# Reworking an antibody Fv against an AraC family regulator, swap by swap

The target is an AraC family transcriptional regulator from Bacillota; the sequence used may be only one domain of it.

Target sequence: MHPIEQLLANNNTTTTDVESNTRLKEGSLQKIIDKDIRTSDISLRILSQIAIFLNTGADIIAKQLSDIEVVSDLVFLIED

Starting binder, an antibody Fv, with VH and VL each numbered straight through from 1: VH: QVQLQQSGAELARPGASVKLSCKASGYTFTGYSMQWLKQRPGQGLEWIGAIVPGSGYTKFTQKFKDKATLTADKSSTTAYMQLSSLASEDSAVYYCARLVIKEDGYDYWGQGTTLTVSS VL: QAVVTQESALTTSPGETVTLTCRSSTGAVGAGYDANWVQEKPDHLFTGLIGGTSNRGPGVPARFSGSLIGDKAALIITGAQTEDEAIYFCALIRAMTSVFGGGTKLTVL

Every structure and every binding outcome below was calculated, not measured at the bench, so whether any of these designs really binds is unknown.

## Round 1: VH S55Y + VH K59N

Following VH S55Y + VH K59N, this binder was predicted to bind the target far more weakly, so the starting design stayed the parent.

Both residues sit in CDR-H2. In the parent, VH Ser55 hydrogen-bonded to the target's Asp17, while the side chain of VH Lys59 hydrogen-bonded to the backbone of target Ile52 and Phe53 and to target Asn55, and also lay against Phe53. The model gave no trustworthy placement for the variant, so its new contacts can't be read. One plausible reason is that asparagine is too short to cover everything the long lysine reached. The two swaps came together, so the blame can't be divided.

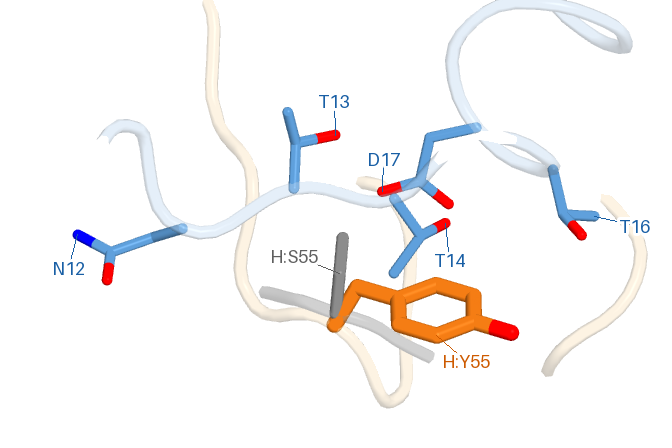
VH S55Y laid onto the earlier design's pose, with the old side chain in gray, the new one in orange and target residues Asn12, Thr13, Thr14, Thr16 and Asp17 in blue. Each close-up shows one of several predicted models, with close polar atoms joined by dashes; the description keeps to bonds found in a majority of the models.

## Round 2: VH S55V + VH I101L + VL Y33P

The binder with VH S55V + VH I101L + VL Y33P was expected to bind the target far less avidly than the parent, which was kept.

VH Ser55 was again the CDR-H2 partner of target Asp17. VH Ile101, in CDR-H3, packed on target Asn21, and VL Tyr33, in CDR-L1, used its backbone to hydrogen-bond to target Arg23. Once more the variant had no dependable pose. Valine has no polar group to offer Asp17, which may have hurt, but three swaps went in at once and nothing here separates them.

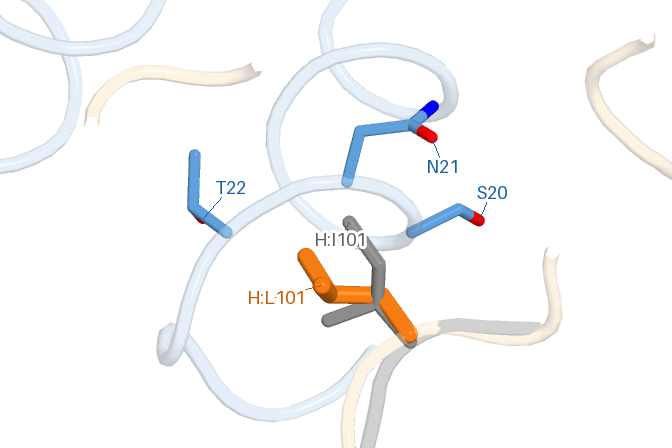
VH I101L laid onto the earlier design's pose, near target residues Ser20, Asn21 and Thr22.

## Round 3: VH S55K + VL A31Q + VL A95L

Here was the predicted call for VH S55K + VL A31Q + VL A95L: binding was sharply down, and the parent did not change.

VL Ala31, in CDR-L1, had only marginal contact with target Arg23. VL Ala95, in CDR-L3, was more involved, packing on target Ile52 and Phe53. On paper, a lysine at VH 55 might have attracted the acidic Asp17, yet the combination lost heavily. The larger leucine may have crowded the spot that alanine filled, though without a reliable pose for the variant that is only an inference.

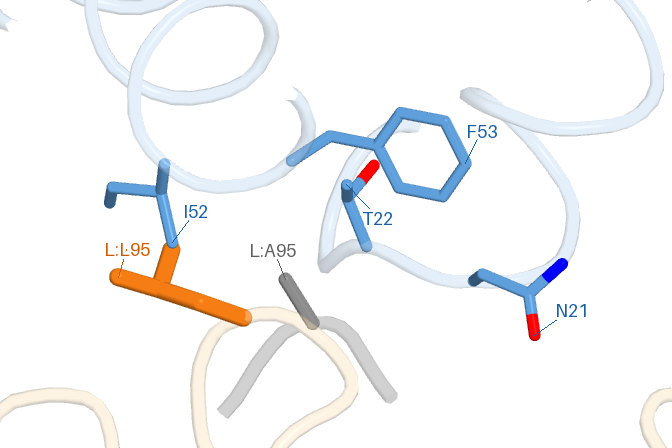
VL A95L laid onto the earlier design's pose, with target residues Asn21, Thr22, Ile52 and Phe53.

## Round 4: VH V52I + VH Y57N + VL D34L

My guess, going by the model, is that VH V52I + VH Y57N + VL D34L weakens binding severely. The parent was left alone.

VH Val52 and VH Tyr57 are both CDR-H2 residues. The valine packed on target Asp17; the tyrosine lay over target Thr13, Phe53 and Leu54 and hydrogen-bonded to the backbone of Phe53. VL Asp34, in CDR-L1, formed a salt bridge with target Arg23. Leucine has no charge to pair with that arginine, and asparagine has no aromatic ring, so either loss could have contributed. The variant's own contacts could not be resolved with confidence.

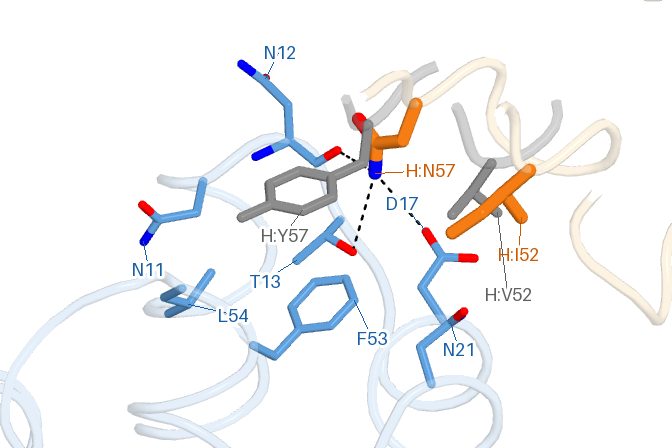
VH Y57N and VH V52I beside target residues Asn11, Asn12, Thr13, Asp17, Asn21, Phe53 and Leu54.

## Round 5: VH V52P

The predicted effect of VH V52P on binding, judged against the parent, was neutral, so the parent carried on unchanged.

This was a lone swap in CDR-H2, and proline kept valine's packing on target Asp17. Around it the contacts shifted: VH Ser33 picked up a hydrogen bond to target Asn21, while VH Tyr57 lost its bond to the backbone of Phe53 and VH Lys59 lost its bond to Asn55. These gains and losses may roughly have cancelled out.

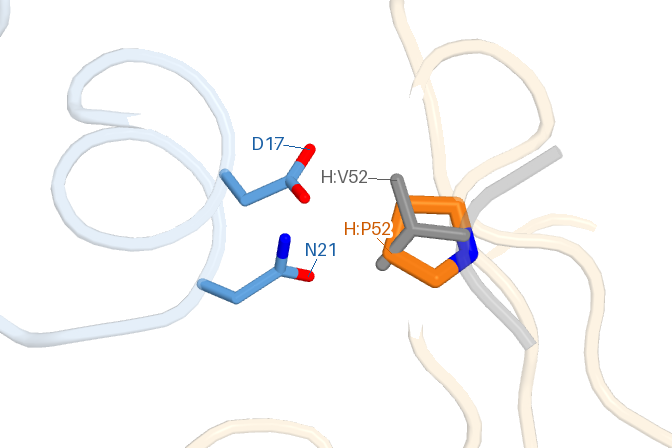
VH V52P with target residues Asp17 and Asn21.

## Round 6: VH S55G + VL A31P + VL Y33K

Following VH S55G + VL A31P + VL Y33K, this binder was predicted to bind the target much more weakly. The parent held its place.

This time the variant's contacts were readable. VH Gly55 still hydrogen-bonded to target Asp17, but through its backbone, since glycine has no side chain to do it. VL Pro31 stayed at the fringe of target Arg23, as alanine had. VL Lys33 lost the backbone hydrogen bond to Arg23 that tyrosine had made and kept only slight contact. Putting a positive lysine near a positive arginine is a likely liability, though the round doesn't isolate it.

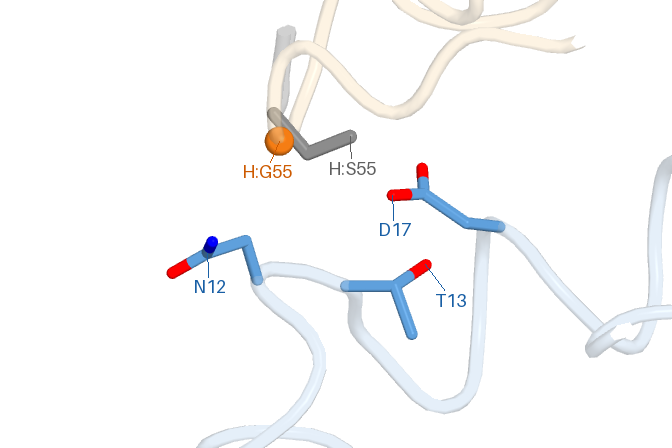
VH S55G with target residues Asn12, Thr13 and Asp17.

## Round 7: VH S33V + VL G32R + VL M96S

The binder with VH S33V + VL G32R + VL M96S was expected to bind the target far less avidly than the parent, so nothing carried forward.

VH Ser33, in CDR-H1, grazed target Asn21, and VL Gly32, in CDR-L1, grazed target Arg23. VL Met96, in CDR-L3, did more, packing on Asn21 and Phe53. Serine is much smaller and more polar than methionine, so losing that greasy cover is a reasonable suspect. The variant had no firm pose to confirm it, and an arginine near Arg23 may have been just as costly.

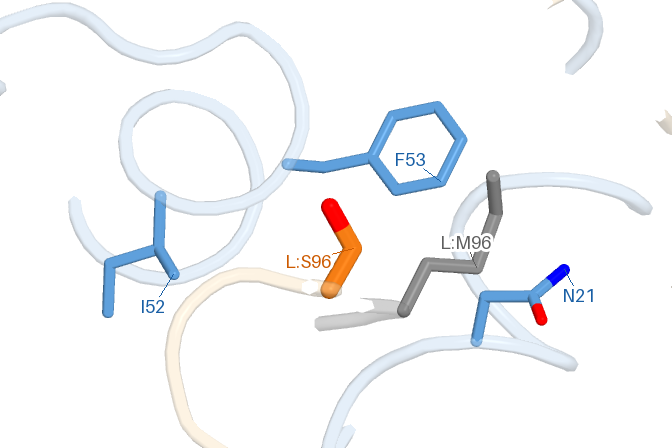
VL M96S laid onto the earlier design's pose, with target residues Asn21, Ile52 and Phe53.

## Round 8: VH S55R + VL G32Q + VL T97L

Here was the predicted call for VH S55R + VL G32Q + VL T97L: binding was down by a wide margin, and the parent stayed.

VH Ser55 was the main contact at stake, through its hydrogen bond to target Asp17. VL Gly32 and VL Thr97, in CDR-L1 and CDR-L3, had only light contact with Arg23 and Asn55 respectively. Arginine's charge is opposite to Asp17's, but any attraction did not rescue the set; its bulk may have been a poor trade for serine. The modelled pose was too uncertain to say more.

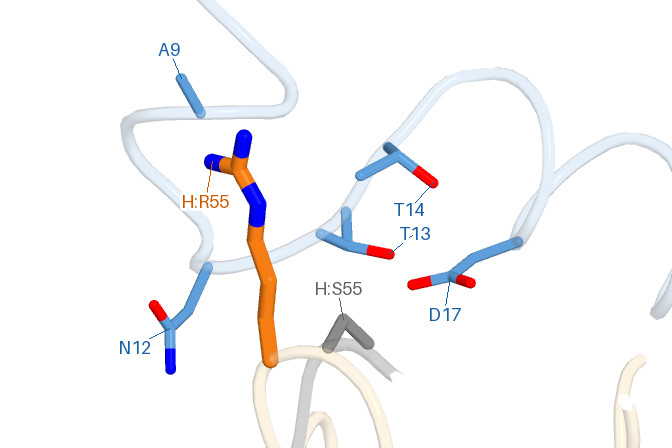
VH S55R with target residues Ala9, Asn12, Thr13, Thr14 and Asp17.

## Round 9: VH I101V

My guess, again from the model, is that VH I101V strengthens binding. It became the new parent.

This was a single swap in CDR-H3, so the predicted gain belongs to it. Yet the listed contacts don't explain it: isoleucine packed on target Asn21, and so did valine. Valine is slightly smaller and still hydrophobic, so a better fit is possible, but that is an inference from size alone.

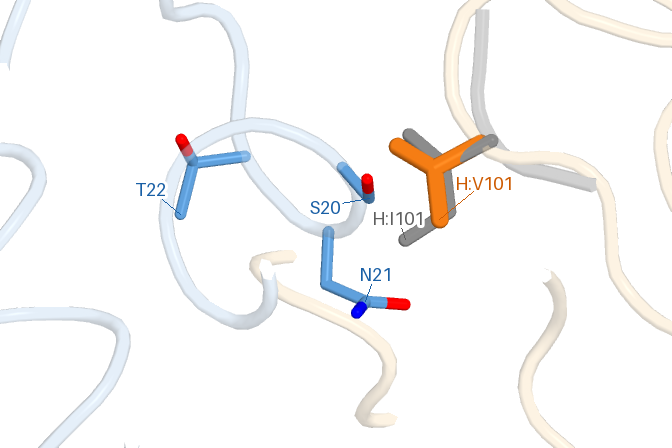
VH I101V with target residues Ser20, Asn21 and Thr22.

## Round 10: VH V52I + VL R94Q

The predicted effect of VH V52I + VL R94Q on binding, judged against the parent, was an improvement, and both swaps were carried forward.

In CDR-H2, VH Val52 had packed on target Asp17 only; the longer isoleucine packed on Asp17 and also on Phe53. In CDR-L3, VL Gln94 kept the packing on target Ile52 that arginine had made, without the positive charge. The extra hydrophobic contact with Phe53 is the likeliest reason for the gain, but the two swaps were never tested apart.

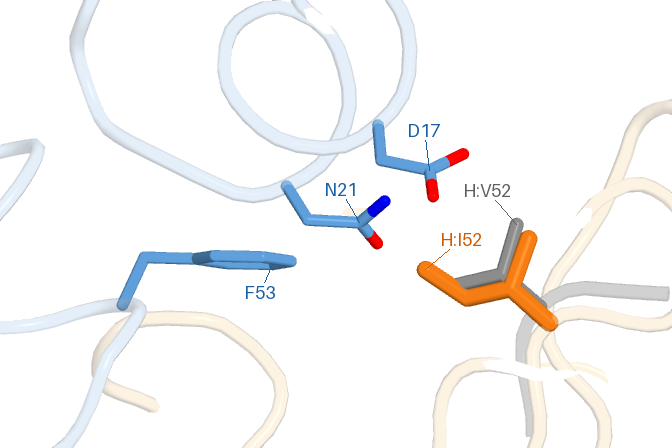
VH V52I with target residues Asp17, Asn21 and Phe53.

## Round 11: VL D34E

Following VL D34E, this binder was predicted to bind the target as strongly as before, so the parent kept its aspartate.

Both acids, at this CDR-L1 position, formed a salt bridge with target Arg23. That shared negative charge probably accounts for the flat result. VH Lys102 also gained packing on target Ser20, with no visible benefit.

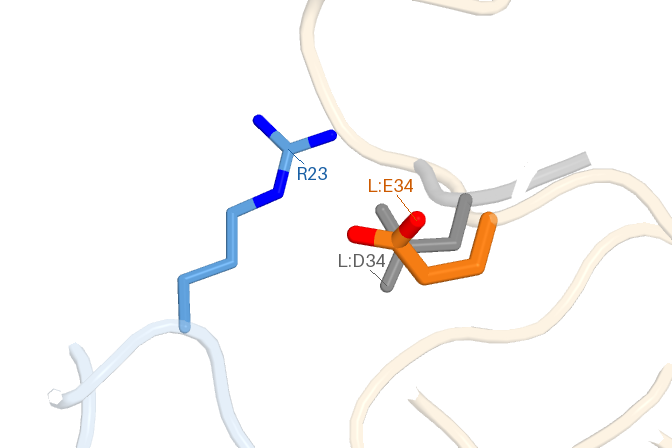
VL D34E facing target residue Arg23.

## Round 12: VH S33N + VH Y57F + VL A31Q

The binder with VH S33N + VH Y57F + VL A31Q was expected to bind the target more avidly than the parent, and it took over as the new parent.

In CDR-H1, VH Ser33 had only brushed target Asn21, whereas asparagine hydrogen-bonded to it. In CDR-H2, VH Phe57 kept tyrosine's packing on target Thr13, Phe53 and Leu54 but gave up the hydrogen bond to the backbone of Phe53. VL Gln31, in CDR-L1, had no lasting contact with the target. The new bond to Asn21 may have outweighed the lost one, though the round can't assign credit.

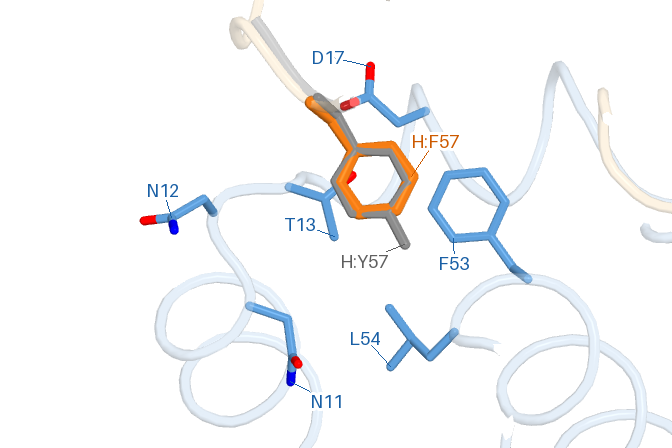
VH Y57F with target residues Asn11, Asn12, Thr13, Asp17, Phe53 and Leu54.

## Round 13: VH K102T + VL Q94F + VL A95T

Here was the predicted call for VH K102T + VL Q94F + VL A95T: binding was heavily down, and the parent stood.

In CDR-H3, the side chain of VH Lys102 had hydrogen-bonded to the backbone of target Glu19, Thr22 and Leu24. Threonine made none of those bonds and packed on Arg23 instead. In CDR-L3, VL Phe94 had less contact with target Ile52 than glutamine did, while VL Thr95 kept Ile52 and Phe53 and added Thr22. VL Met96 also lost its packing on Asn21. Threonine's short side chain at VH 102 is the most obvious suspect, not a proven one.

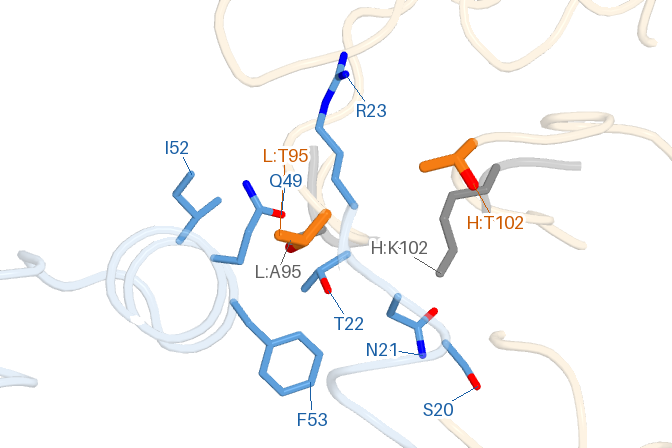
VL A95T and VH K102T with target residues Ser20, Asn21, Thr22, Arg23, Gln49, Ile52 and Phe53.

## Round 14: VL A95K

My guess, following the model, is that VL A95K weakens binding drastically. The parent was retained.

Here the CDR-L3 position was tested alone. Alanine packed on target Ile52 and Phe53, both hydrophobic. Lysine is long and charged, a likely mismatch for that patch. The variant's placement was not reliable enough to show where the lysine went.

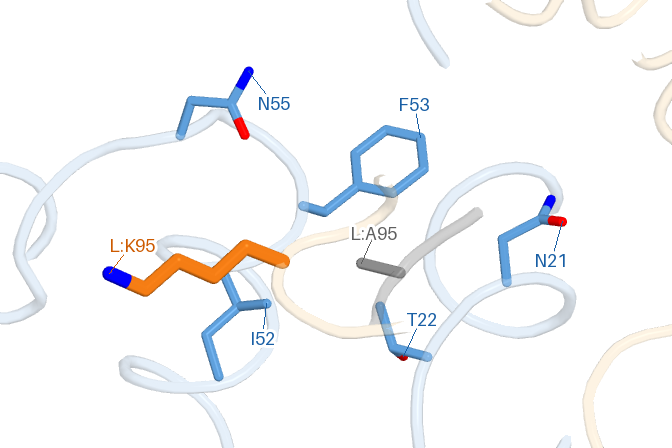
VL A95K laid onto the earlier design's pose, with target residues Asn21, Thr22, Ile52, Phe53 and Asn55.

## Round 15: VL Y33W

The predicted effect of VL Y33W on binding, judged against the parent, was neutral, so tyrosine stayed.

The backbone hydrogen bond from this CDR-L1 residue to target Arg23 disappeared, and tryptophan made only faint contact with the arginine. That suggests the bond added little to the predicted binding.

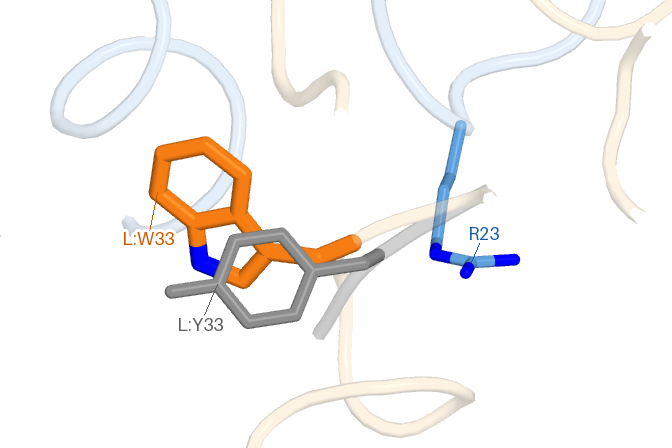
VL Y33W beside target residue Arg23.

## Round 16: VH I52A + VH F57Y + VH V101I

Following VH I52A + VH F57Y + VH V101I, this binder was predicted to bind the target far more weakly, and the parent was kept.

VH Ala52 lost the packing on target Phe53 and touched Asp17 only lightly. VH Tyr57 still packed on Thr13 and Phe53 but no longer on Leu54, and VH Ile101 still packed on Asn21. Elsewhere, VH Lys59 gained packing on Phe53 but lost its bond to Asn55, VH Lys102 lost its packing on Thr22, and VL Tyr33 lost its backbone bond to Arg23. Alanine's small size probably explains the gap at VH 52, but the overall drop belongs to all three swaps.

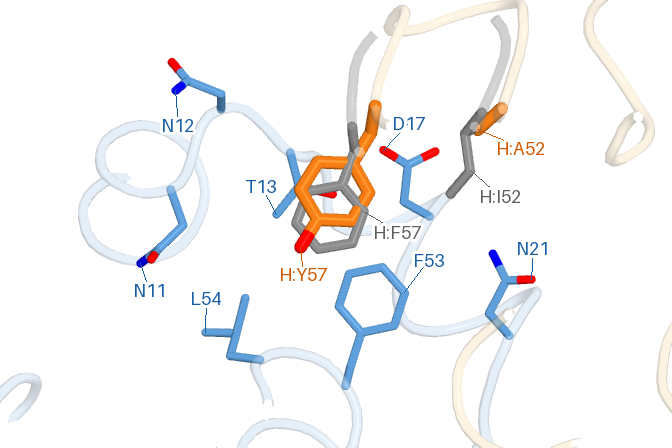
VH F57Y and VH I52A with target residues Asn11, Asn12, Thr13, Asp17, Asn21, Phe53 and Leu54.

## Round 17: VH S55P

The binder with VH S55P was expected to bind the target less avidly than the parent, a plain drop rather than a collapse. The parent remained.

Tested alone, this CDR-H2 swap exchanged serine's hydrogen bond to target Asp17 for packing on target Asn12 and Thr13. Proline's side chain cannot hydrogen-bond, and the new packing apparently did not make up for that.

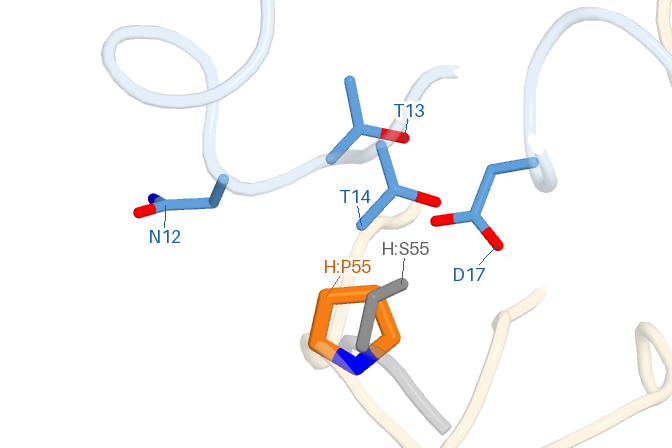
VH S55P with target residues Asn12, Thr13, Thr14 and Asp17.

## The overall best, and what this target wants

The best design was the parent left standing from round 12. It carries VH S33N, V52I, Y57F and I101V plus VL A31Q and R94Q, and its predicted binding is far stronger than the starting design's.

Final binder, VH and VL: VH: QVQLQQSGAELARPGASVKLSCKASGYTFTGYNMQWLKQRPGQGLEWIGAIIPGSGFTKFTQKFKDKATLTADKSSTTAYMQLSSLASEDSAVYYCARLVVKEDGYDYWGQGTTLTVSS VL: QAVVTQESALTTSPGETVTLTCRSSTGAVGQGYDANWVQEKPDHLFTGLIGGTSNRGPGVPARFSGSLIGDKAALIITGAQTEDEAIYFCALIQAMTSVFGGGTKLTVL

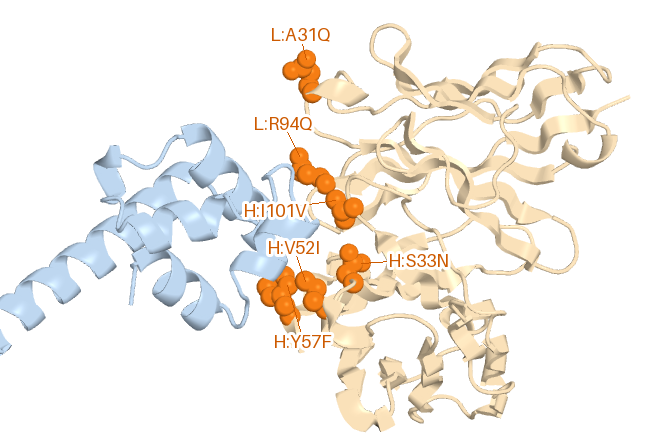
The whole final complex, with the target in pale blue, the binder in pale orange and the side chains that differ from the start as orange spheres.

The predictions favor a VH that covers target Phe53 with hydrophobic bulk while satisfying the polar groups around it. At VH 52, isoleucine looks best, proline was merely tolerated in place of valine, and alanine sat in a losing set. At VH 57, keep an aromatic ring; phenylalanine was in a winning set, asparagine in a losing one. At VH 101, valine is the clearest choice, since its gain was isolated.

VH 55 wants a small polar side chain facing target Asp17. Proline alone lowered predicted binding, and tyrosine, valine, lysine, arginine and glycine all appeared in losing combinations. Asparagine at VH 33 is promising for target Asn21. Long lysines at VH 59 and VH 102 look worth keeping for their bonds to the target's backbone, though their replacements were only tried in company.

On the VL side, position 34 wants an acid opposite target Arg23; aspartate and glutamate scored alike. Position 33 tolerates tyrosine or tryptophan, but avoid adding positive charge near that arginine. Keep VL 95 as alanine: lysine failed on its own, and leucine and threonine failed in combinations. Methionine at VL 96 and glutamine at VL 94 are the safer picks beside Ile52, Phe53 and Asn21, with less certainty, because neither position was tested alone.